# Nanobody mutations against a THAP4-like β-barrel protein

The target is a THAP4-like heme-binding beta-barrel domain-containing protein from Comamonadaceae, possibly a single domain of it.

Target sequence: MDADQLAVAVPGLKRVARPARLAGGLAGLWRGDAVDVAGQHFEPTFFVAGGQLRRVEYAAVTTAADDHGTAAFAALLDWGRRAWGRERLVRDVGSLQASEIASWTVADDLDVYLQRAQTPREASVRLVYKLRQLKDGSEL

Starting nanobody (VHH): QLQLVESGGGLVQAGGSMRLSCAASRNIFGVAMGWHRQAPGKQRELVAKIGLFRTSYADSVKGRFTISRDNTKNTVYLQMNSLKVEDTAVYYCAAQYGPDSPPYWGQGTQVTVSS

Modelled complex:
């Protein structure tokens, strides 16, 4: 959907003054009010490329620094399992950083990723909704 | 379990407007939500559908009906404008977590359009 369709579908989004930019021409142009997901507060950012909504990122408004987001990740994993079933889980643990990624194929065109990343100074938990590329020969 | 409660139905004159609400008992963000309707003696039909990235409408309601959501209230809306007698039906809210999961249904709300 384009920006006009998004404003109709999800009223109350606010334009971000300095949008984050990601690979593939994605710009985080719109922000919504924080929502509760599995007991955690998440602020959504809506990413547009080529005038079309392609990605939504929910970043935890609060991350428990003493457990590096482990409790939030576990709660969201349980929530995701109830919503979408068994995840595919990948972990990468190094000496200075760690990450966990749980992923689901929710629909023909939708991938969901739950990510926890940790460095010595900070941790983050994100829930990412991404439109799957359909130009690789599996058009719907 | 997820519970869906519709409200906002009633009697309205043709050409009028009405807004239906569907309140969910749990978080529905990222869940495919929709409105269906069933007129007497007819099969239940999809009216409007909202996902995170797209909306779709039945041809019979395009340009007259608008689906929207407020994720902070776990609520989906159906704004119905330019109502016709043939829009008379019980309207049901539906939620579907995945393509292989059965949908959750509300109990329905009656919409009656008088000429």
């Amino acid at each position: 959907m384009d920006a006009d369709q998004l404003a109709v579908a999800v009223p109350g989004l606010k334009r971000v003054a300095r949008p984050a930019r990601l690979a593939g021409g994605l710009a985080g142009l719109w922000r919504g009010d924080a929502v509760d997901v599995a007991g955690q507060h998440f602020e959504p950012t809506f990413f547009v490329a080529g005038g079309q909504l392609r990605r939504v990122e929910y970043a935890a408004v609060t991350t428990a620094a003493d457990d590096h987001g482990t409790a939030a990740f576990a709660a969201l994993l349980d929530w995701g399992r109830r919503a979408w079933g068994r995840e595919r889980l990948v972990r990468d643990v190094g000496s200075l950083q760690a990450s966990e990624i749980a992923s689901w194929t929710v629909a023909d065109d939708l991938d969901v990723y739950l990510q926890r990343a940790q460095t010595p100074r900070e941790a983050s938990v994100r829930l990412v909704y991404k439109l799957r590329q359909l130009k690789d020969g599996s058009e719907l | 379990q997820l519970q869906l409660v519709e409200s906002g139905g009633g009697l309205v004159q043709a050409g009028g407007s009405m807004r239906l609400s569907c309140a969910a008992s749990r978080n529905i963000f990222g869940v495919a939500m929709g409105w269906h309707r069933q007129a007497p003696g007819k099969q239940r039909e999809l009216v409007a559908k909202i996902g995170l990235f797209r909306t779709s409408y039945a041809d019979s309601v395009k340009g007259r009906f608008t689906i929207s959501r407020d994720n902070t209230k776990n609520t989906v809306y159906l704004q119905m404008n330019s109502l016709k007698v043939e829009d008379t039906a019980v309207y049901y809210c539906a939620a579907q977590y995945g393509p292989d999961s059965p949908p959750y249904w509300g109990q329905g709300t009656q919409v009656t359009v008088s000429s």

Numbering runs sequentially along each chain, without an antibody scheme. The site is a largely hydrophobic surface formed by target strand residues, including Val37, Leu53, Val56, Tyr58, Leu110, Tyr129 and Leu131, together with helical Trp79, loop residue Asp109 and the N-terminal segment. The nanobody meets it mainly through CDR1 and CDR2. All structures and binding effects described here are computed, not measured.

## I50V and L52R

The first design combines I50V and L52R in CDR2, and it ranks far worse than the start. Binder Ile50 originally rests on target Ala9, and binder Leu52 on target Val56 and Tyr129. The variant cannot be placed reliably. A charge on that hydrophobic patch is a plausible cause, though shortening residue 50 may contribute.

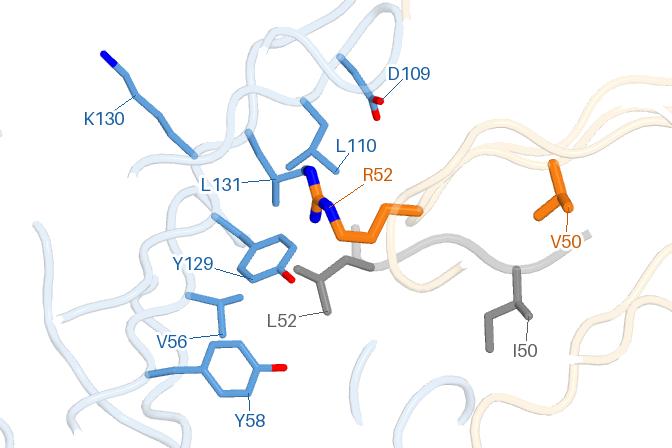
L52R and I50V, with old side chains gray, new ones orange, and target residues, including Val56, Tyr58 and Tyr129, blue. Throughout, dashed lines are the polar contacts of just the one model drawn; the text goes by what most predictions agree on, which may be fewer bonds.

## G30D and L52I

Pairing G30D in CDR1 with L52I in CDR2 has a positive predicted effect. Binder Gly30 only grazes target Tyr129, whereas Asp30 packs against it and forms a hydrogen bond. Binder Ile52 keeps leucine's contacts with target Val56 and Tyr129, while binder Tyr97 leaves target Ala83. The added contact at position 30 may explain the gain, but neither mutation is tested alone. This design becomes the parent sequence.

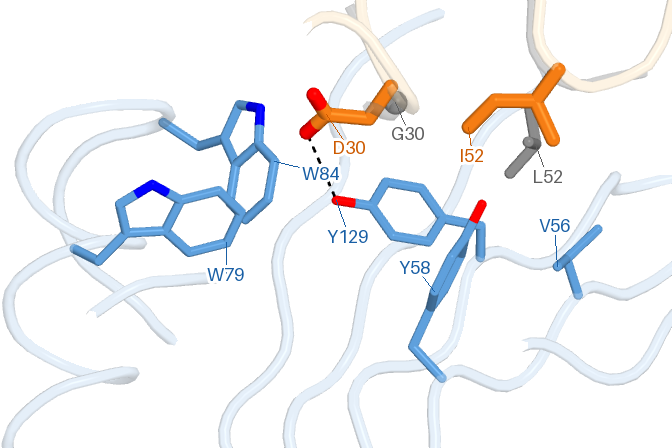
L52I and G30D beside target Val56, Tyr58, Trp79, Trp84 and Tyr129.

## F29I and Q96R

F29I in CDR1 and Q96R in CDR3 are together predicted to be severely damaging. In the parent sequence, Phe29 lies against target Val35, Val37, Tyr58, Trp79 and Tyr129, while binder Gln96 makes no lasting contact. The variant has no dependable modelled position, so its contacts cannot show what causes the drop.

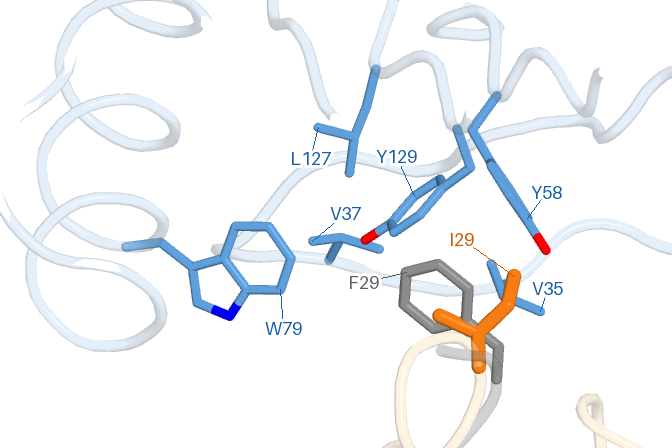
F29I overlaid on the parent's pose, among target Val35, Val37, Tyr58, Trp79 and Tyr129.

## A32N and D100R

With A32N in CDR1 and D100R in CDR3, the design ranks better. Neither position touches the target steadily, before or after, so direct contacts do not explain the gain. A change in loop conformation or the more positive net charge could be involved. Both mutations join G30D and L52I in the parent sequence.

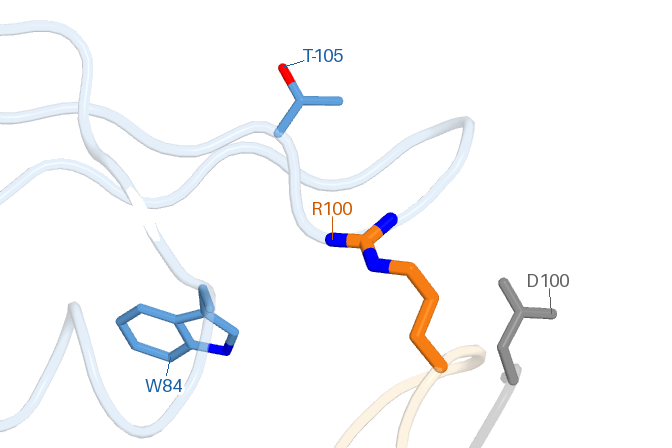
D100R with target Trp84 and Thr105.

## Q96R and P99G

The CDR3 mutations Q96R and P99G are predicted to be tolerated, ranking about level with the parent sequence. Binder residue 96 still has no stable contact, and Gly99 brushes target Val106 just as proline does. Binder Phe29 adds a contact with target Leu127, to no evident benefit. Neither mutation is kept.

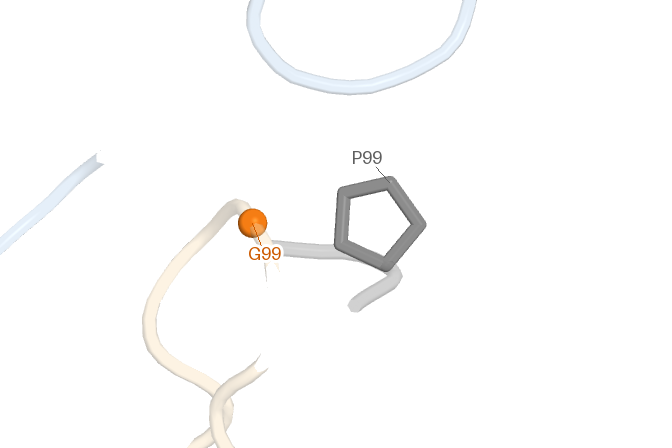
P99G, with the old binder overlaid on the new pose and no target residue near enough to draw.

## Q96R and P102E

Combining Q96R with P102E is expected neither to help nor to hurt. These CDR3 positions make no persistent target contact in either form, which may be why they accept charged side chains. The parent sequence stands.

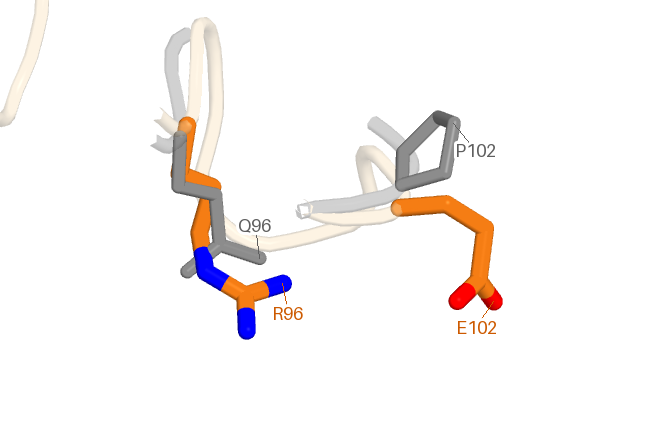
Q96R and P102E, with no target residue within drawing distance.

## N27R and F53K

The predicted effect of N27R with F53K is strongly negative. In the parent sequence, Asn27 hydrogen-bonds to the backbone of target Asp36. Binder Phe53 forms a backbone hydrogen bond with target Met1 and nestles among target Leu53 through Val56, Leu110, and Tyr129 through Leu131. No convincing complex emerges for the variant. Lysine probably suits those mostly nonpolar surroundings poorly, though the change at position 27 may also matter.

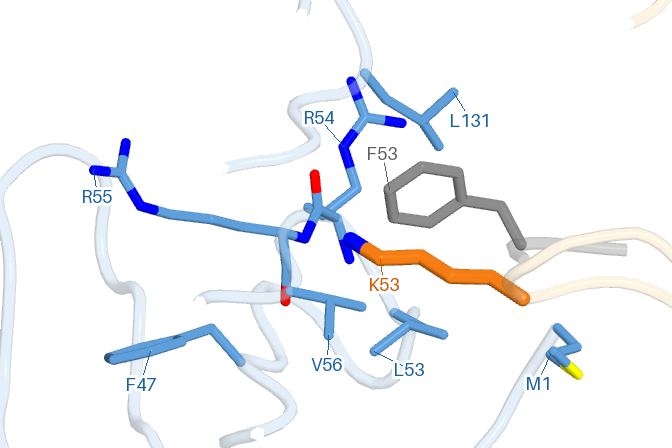
F53K superimposed on the parent's pose, near target Met1, Phe47, Leu53, Val56 and Leu131.

## F29I and T55I

F29I with the CDR2 mutation T55I is predicted to be harmless, but brings no gain and is not kept. Binder Ile29 retains only target Tyr58 and Tyr129 from phenylalanine's contacts, and binder Ile52 and Phe53 both lose target Val56. Binder Ile55, however, settles against target Ala9, which threonine hardly reaches. That added hydrophobic contact may offset the losses.

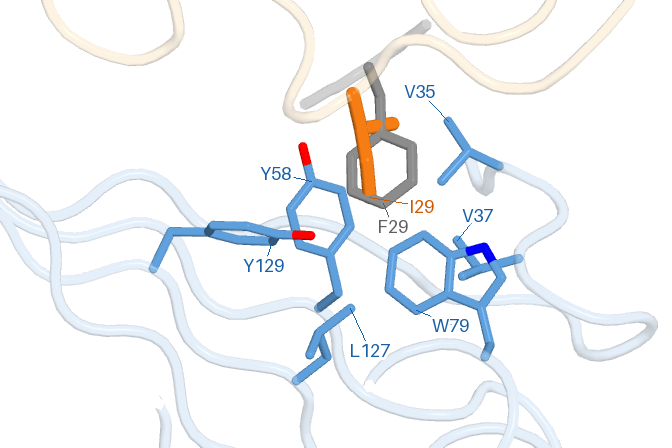
F29I surrounded by target Val35, Val37, Tyr58, Trp79, Leu127 and Tyr129.

## I52Y and F53K

The adjacent mutations I52Y and F53K are expected to hurt badly. They replace binder Ile52, which covers target Val56 and Tyr129, and the neighbouring ring that reaches the target's leucines. The variant's placement is too uncertain to interpret. Both designs containing Lys53 fall sharply, consistent with a cost for burying charge, although the bulk of Tyr52 could also interfere.

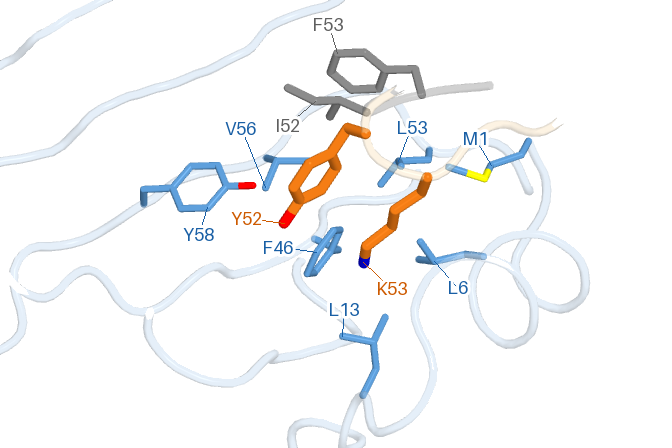
F53K and I52Y laid onto the parent's pose, with target Met1, Leu53, Val56 and Tyr58.

## F29L and G51L

A design carrying F29L and G51L ranks far worse. Binder Leu29 keeps target Tyr58 and Trp79 and makes a backbone hydrogen bond to Tyr129, but loses Val35 and Val37. Binder Leu51 meets target Leu110, whereas glycine merely skims target Met1. Elsewhere, binder Asp30 trades target Tyr129 for Ala83 and Trp84, binder Tyr97 regains target Ala83, and binder Ile50 leaves target Ala9. These scattered changes suggest a shifted interface, perhaps because position 51 has little room for a side chain.

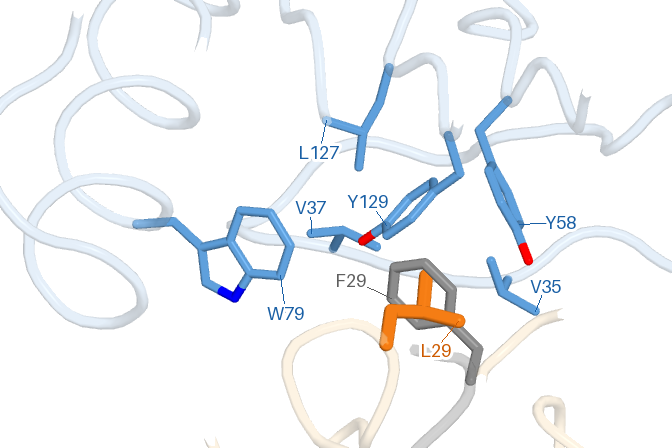
F29L among target Val35, Val37, Tyr58, Trp79, Leu127 and Tyr129.

## F53M and R54M

Introducing F53M and R54M in CDR2 is predicted to be harmful. Binder Met53 keeps much of the ring's packing but loses target Arg55, Leu110 and Lys130, along with the backbone bond to Met1. Binder Met54 cannot form arginine's salt bridge with target Asp109. Binder Phe29 and Asp30 also let go of target Tyr129, while binder Phe29 gains target Leu127 and binder Tyr97 gains target Ala83. Hydrophobic character alone seems insufficient for this pair of positions.

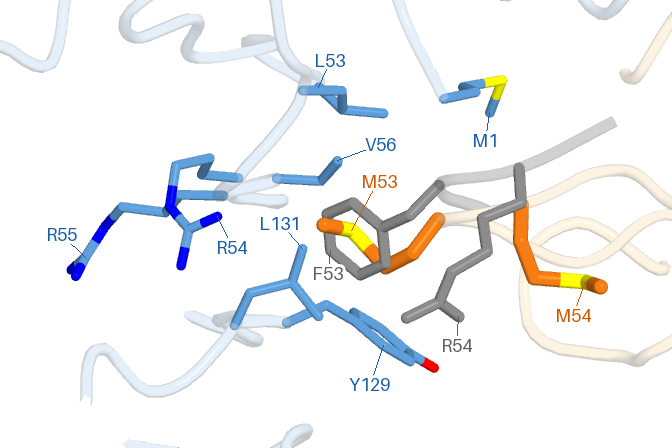
F53M and R54M near target Met1, Leu53, Val56, Tyr129 and Leu131.

## F29M and P99W

F29M together with P99W has a negative predicted effect. Of phenylalanine's target partners, binder Met29 keeps only Tyr58. Binder Trp99 lies against target Ala107 and Asp108, replacing a glancing contact with Val106. Binder Asp30 adds target Trp84 and binder Asn71 hydrogen-bonds to target Tyr58, but binder Arg26 comes close to target Arg82. Thinner packing at position 29 and repulsion between the arginines may outweigh the additions.

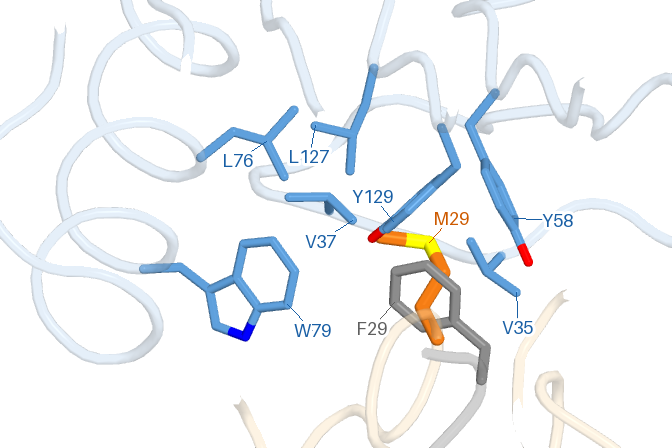
F29M with target Val35, Val37, Tyr58, Leu76, Trp79 and Tyr129.

## F53Y and R54K

The conservative mutations F53Y and R54K are predicted to be highly damaging. Binder Tyr53 retains only target Leu53, Leu110 and Leu131, and the backbone bond to Met1 disappears. Binder Lys54 keeps the positive charge but not the salt bridge with target Asp109. Binder Phe29 gains target Leu127. The extra hydroxyl may fit poorly, and lysine may lack arginine's reach and geometry, but the two effects cannot be separated.

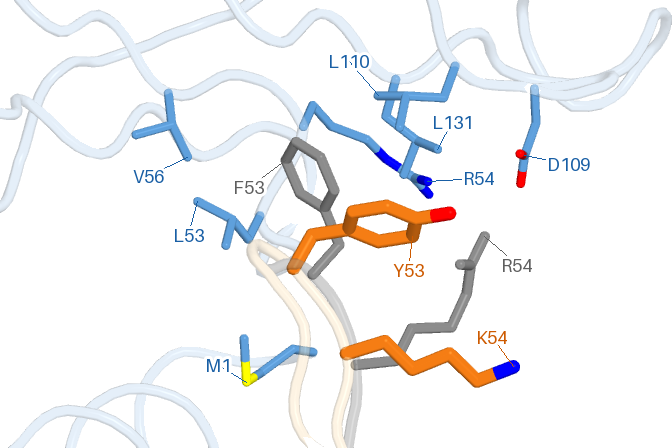
F53Y and R54K beside target Met1, Leu53, Asp109, Leu110 and Leu131.

## F53M and R54W

With F53M and R54W, the design ranks far below the parent sequence. It gives up both the broadly packed ring of binder Phe53 and the charge that pairs with target Asp109, and no trustworthy pose results. The drop is larger than for F53M with R54M, suggesting that, beside Met53, bulky tryptophan is harder to accommodate than flexible methionine.

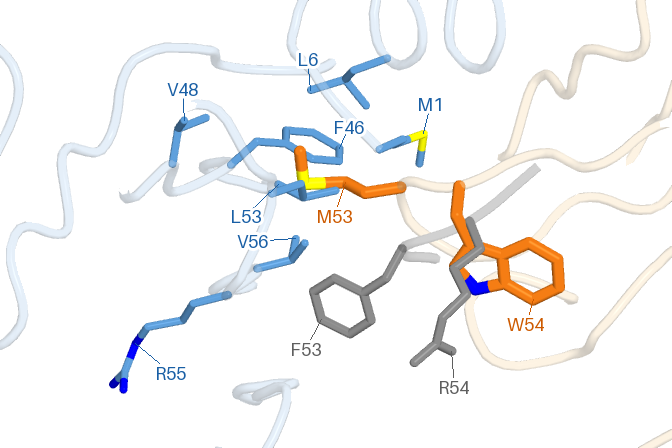
F53M and R54W overlaid on the parent's pose, with target Met1, Phe46, Leu53 and Val56.

## F29I and D30N

F29I and D30N in CDR1 are predicted to be tolerated, ranking about the same as the parent sequence, which stays. Binder Ile29 touches target Val37, Tyr58 and Trp79 but loses Val35 and Tyr129. Binder Asn30 packs against target Trp79, Trp84 and Tyr129 without aspartate's hydrogen bond, so that bond appears dispensable here. F29I and Q96R are each tolerated in other pairings, so their earlier joint drop may reflect the combination or the earlier parent sequence.

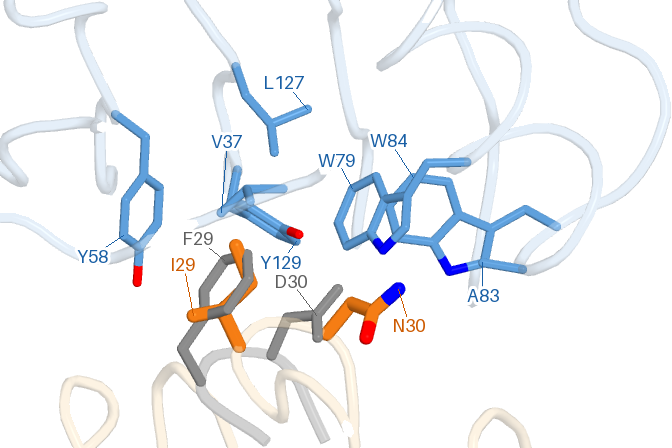
F29I and D30N among target Val37, Tyr58, Trp79, Trp84 and Tyr129.

## G30D, A32N, L52I and D100R

The best design carries G30D, A32N, L52I and D100R. It ranks far better than the start, and its interface is predicted with confidence.

Final sequence: QLQLVESGGGLVQAGGSMRLSCAASRNIFDVNMGWHRQAPGKQRELVAKIGIFRTSYADSVKGRFTISRDNTKNTVYLQMNSLKVEDTAVYYCAAQYGPRSPPYWGQGTQVTVSS

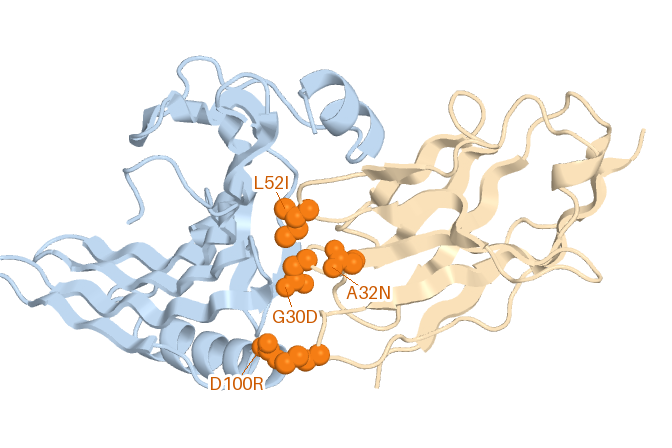
The whole final complex, with the target pale blue, the binder pale orange and the side chains that differ from the start as orange spheres.

## What this target wants from a binder

The predictions favor a CDR2 with Phe53 against the target's hydrophobic strands and binder Arg54 paired with target Asp109. Every design that replaces Phe53 ranks lower, as does every one that replaces Arg54, although none changes either alone. Nearby, they favor aliphatic side chains at binder positions 50 and 52, facing target Ala9 and Val56 respectively, with glycine between them.

In CDR1, the favored choice is a hydrophobic residue 29 against target Tyr58 and Trp79. Phenylalanine packs most broadly, isoleucine can match its rank in some contexts, and the designs with leucine or methionine rank lower. Binder position 30 suits a small polar side chain against target Tyr129, either aspartate or, alongside Ile29, asparagine.

The modelled interface also includes hydrogen bonds from binder Asn27 and Arg69 to the backbones of target Asp36 and Ala9, respectively. Framework Ser68 rests on target Ala9 and Pro11, and framework Thr72 on target Asp33. Binder Asn32 and Arg100 are favored as a pair despite lacking steady contacts, and CDR3 accepts several other changes.

The predictions argue against positive charge at binder position 52 or 53, added bulk at 51, and assuming that similar residues can stand in for binder Phe53 and Arg54.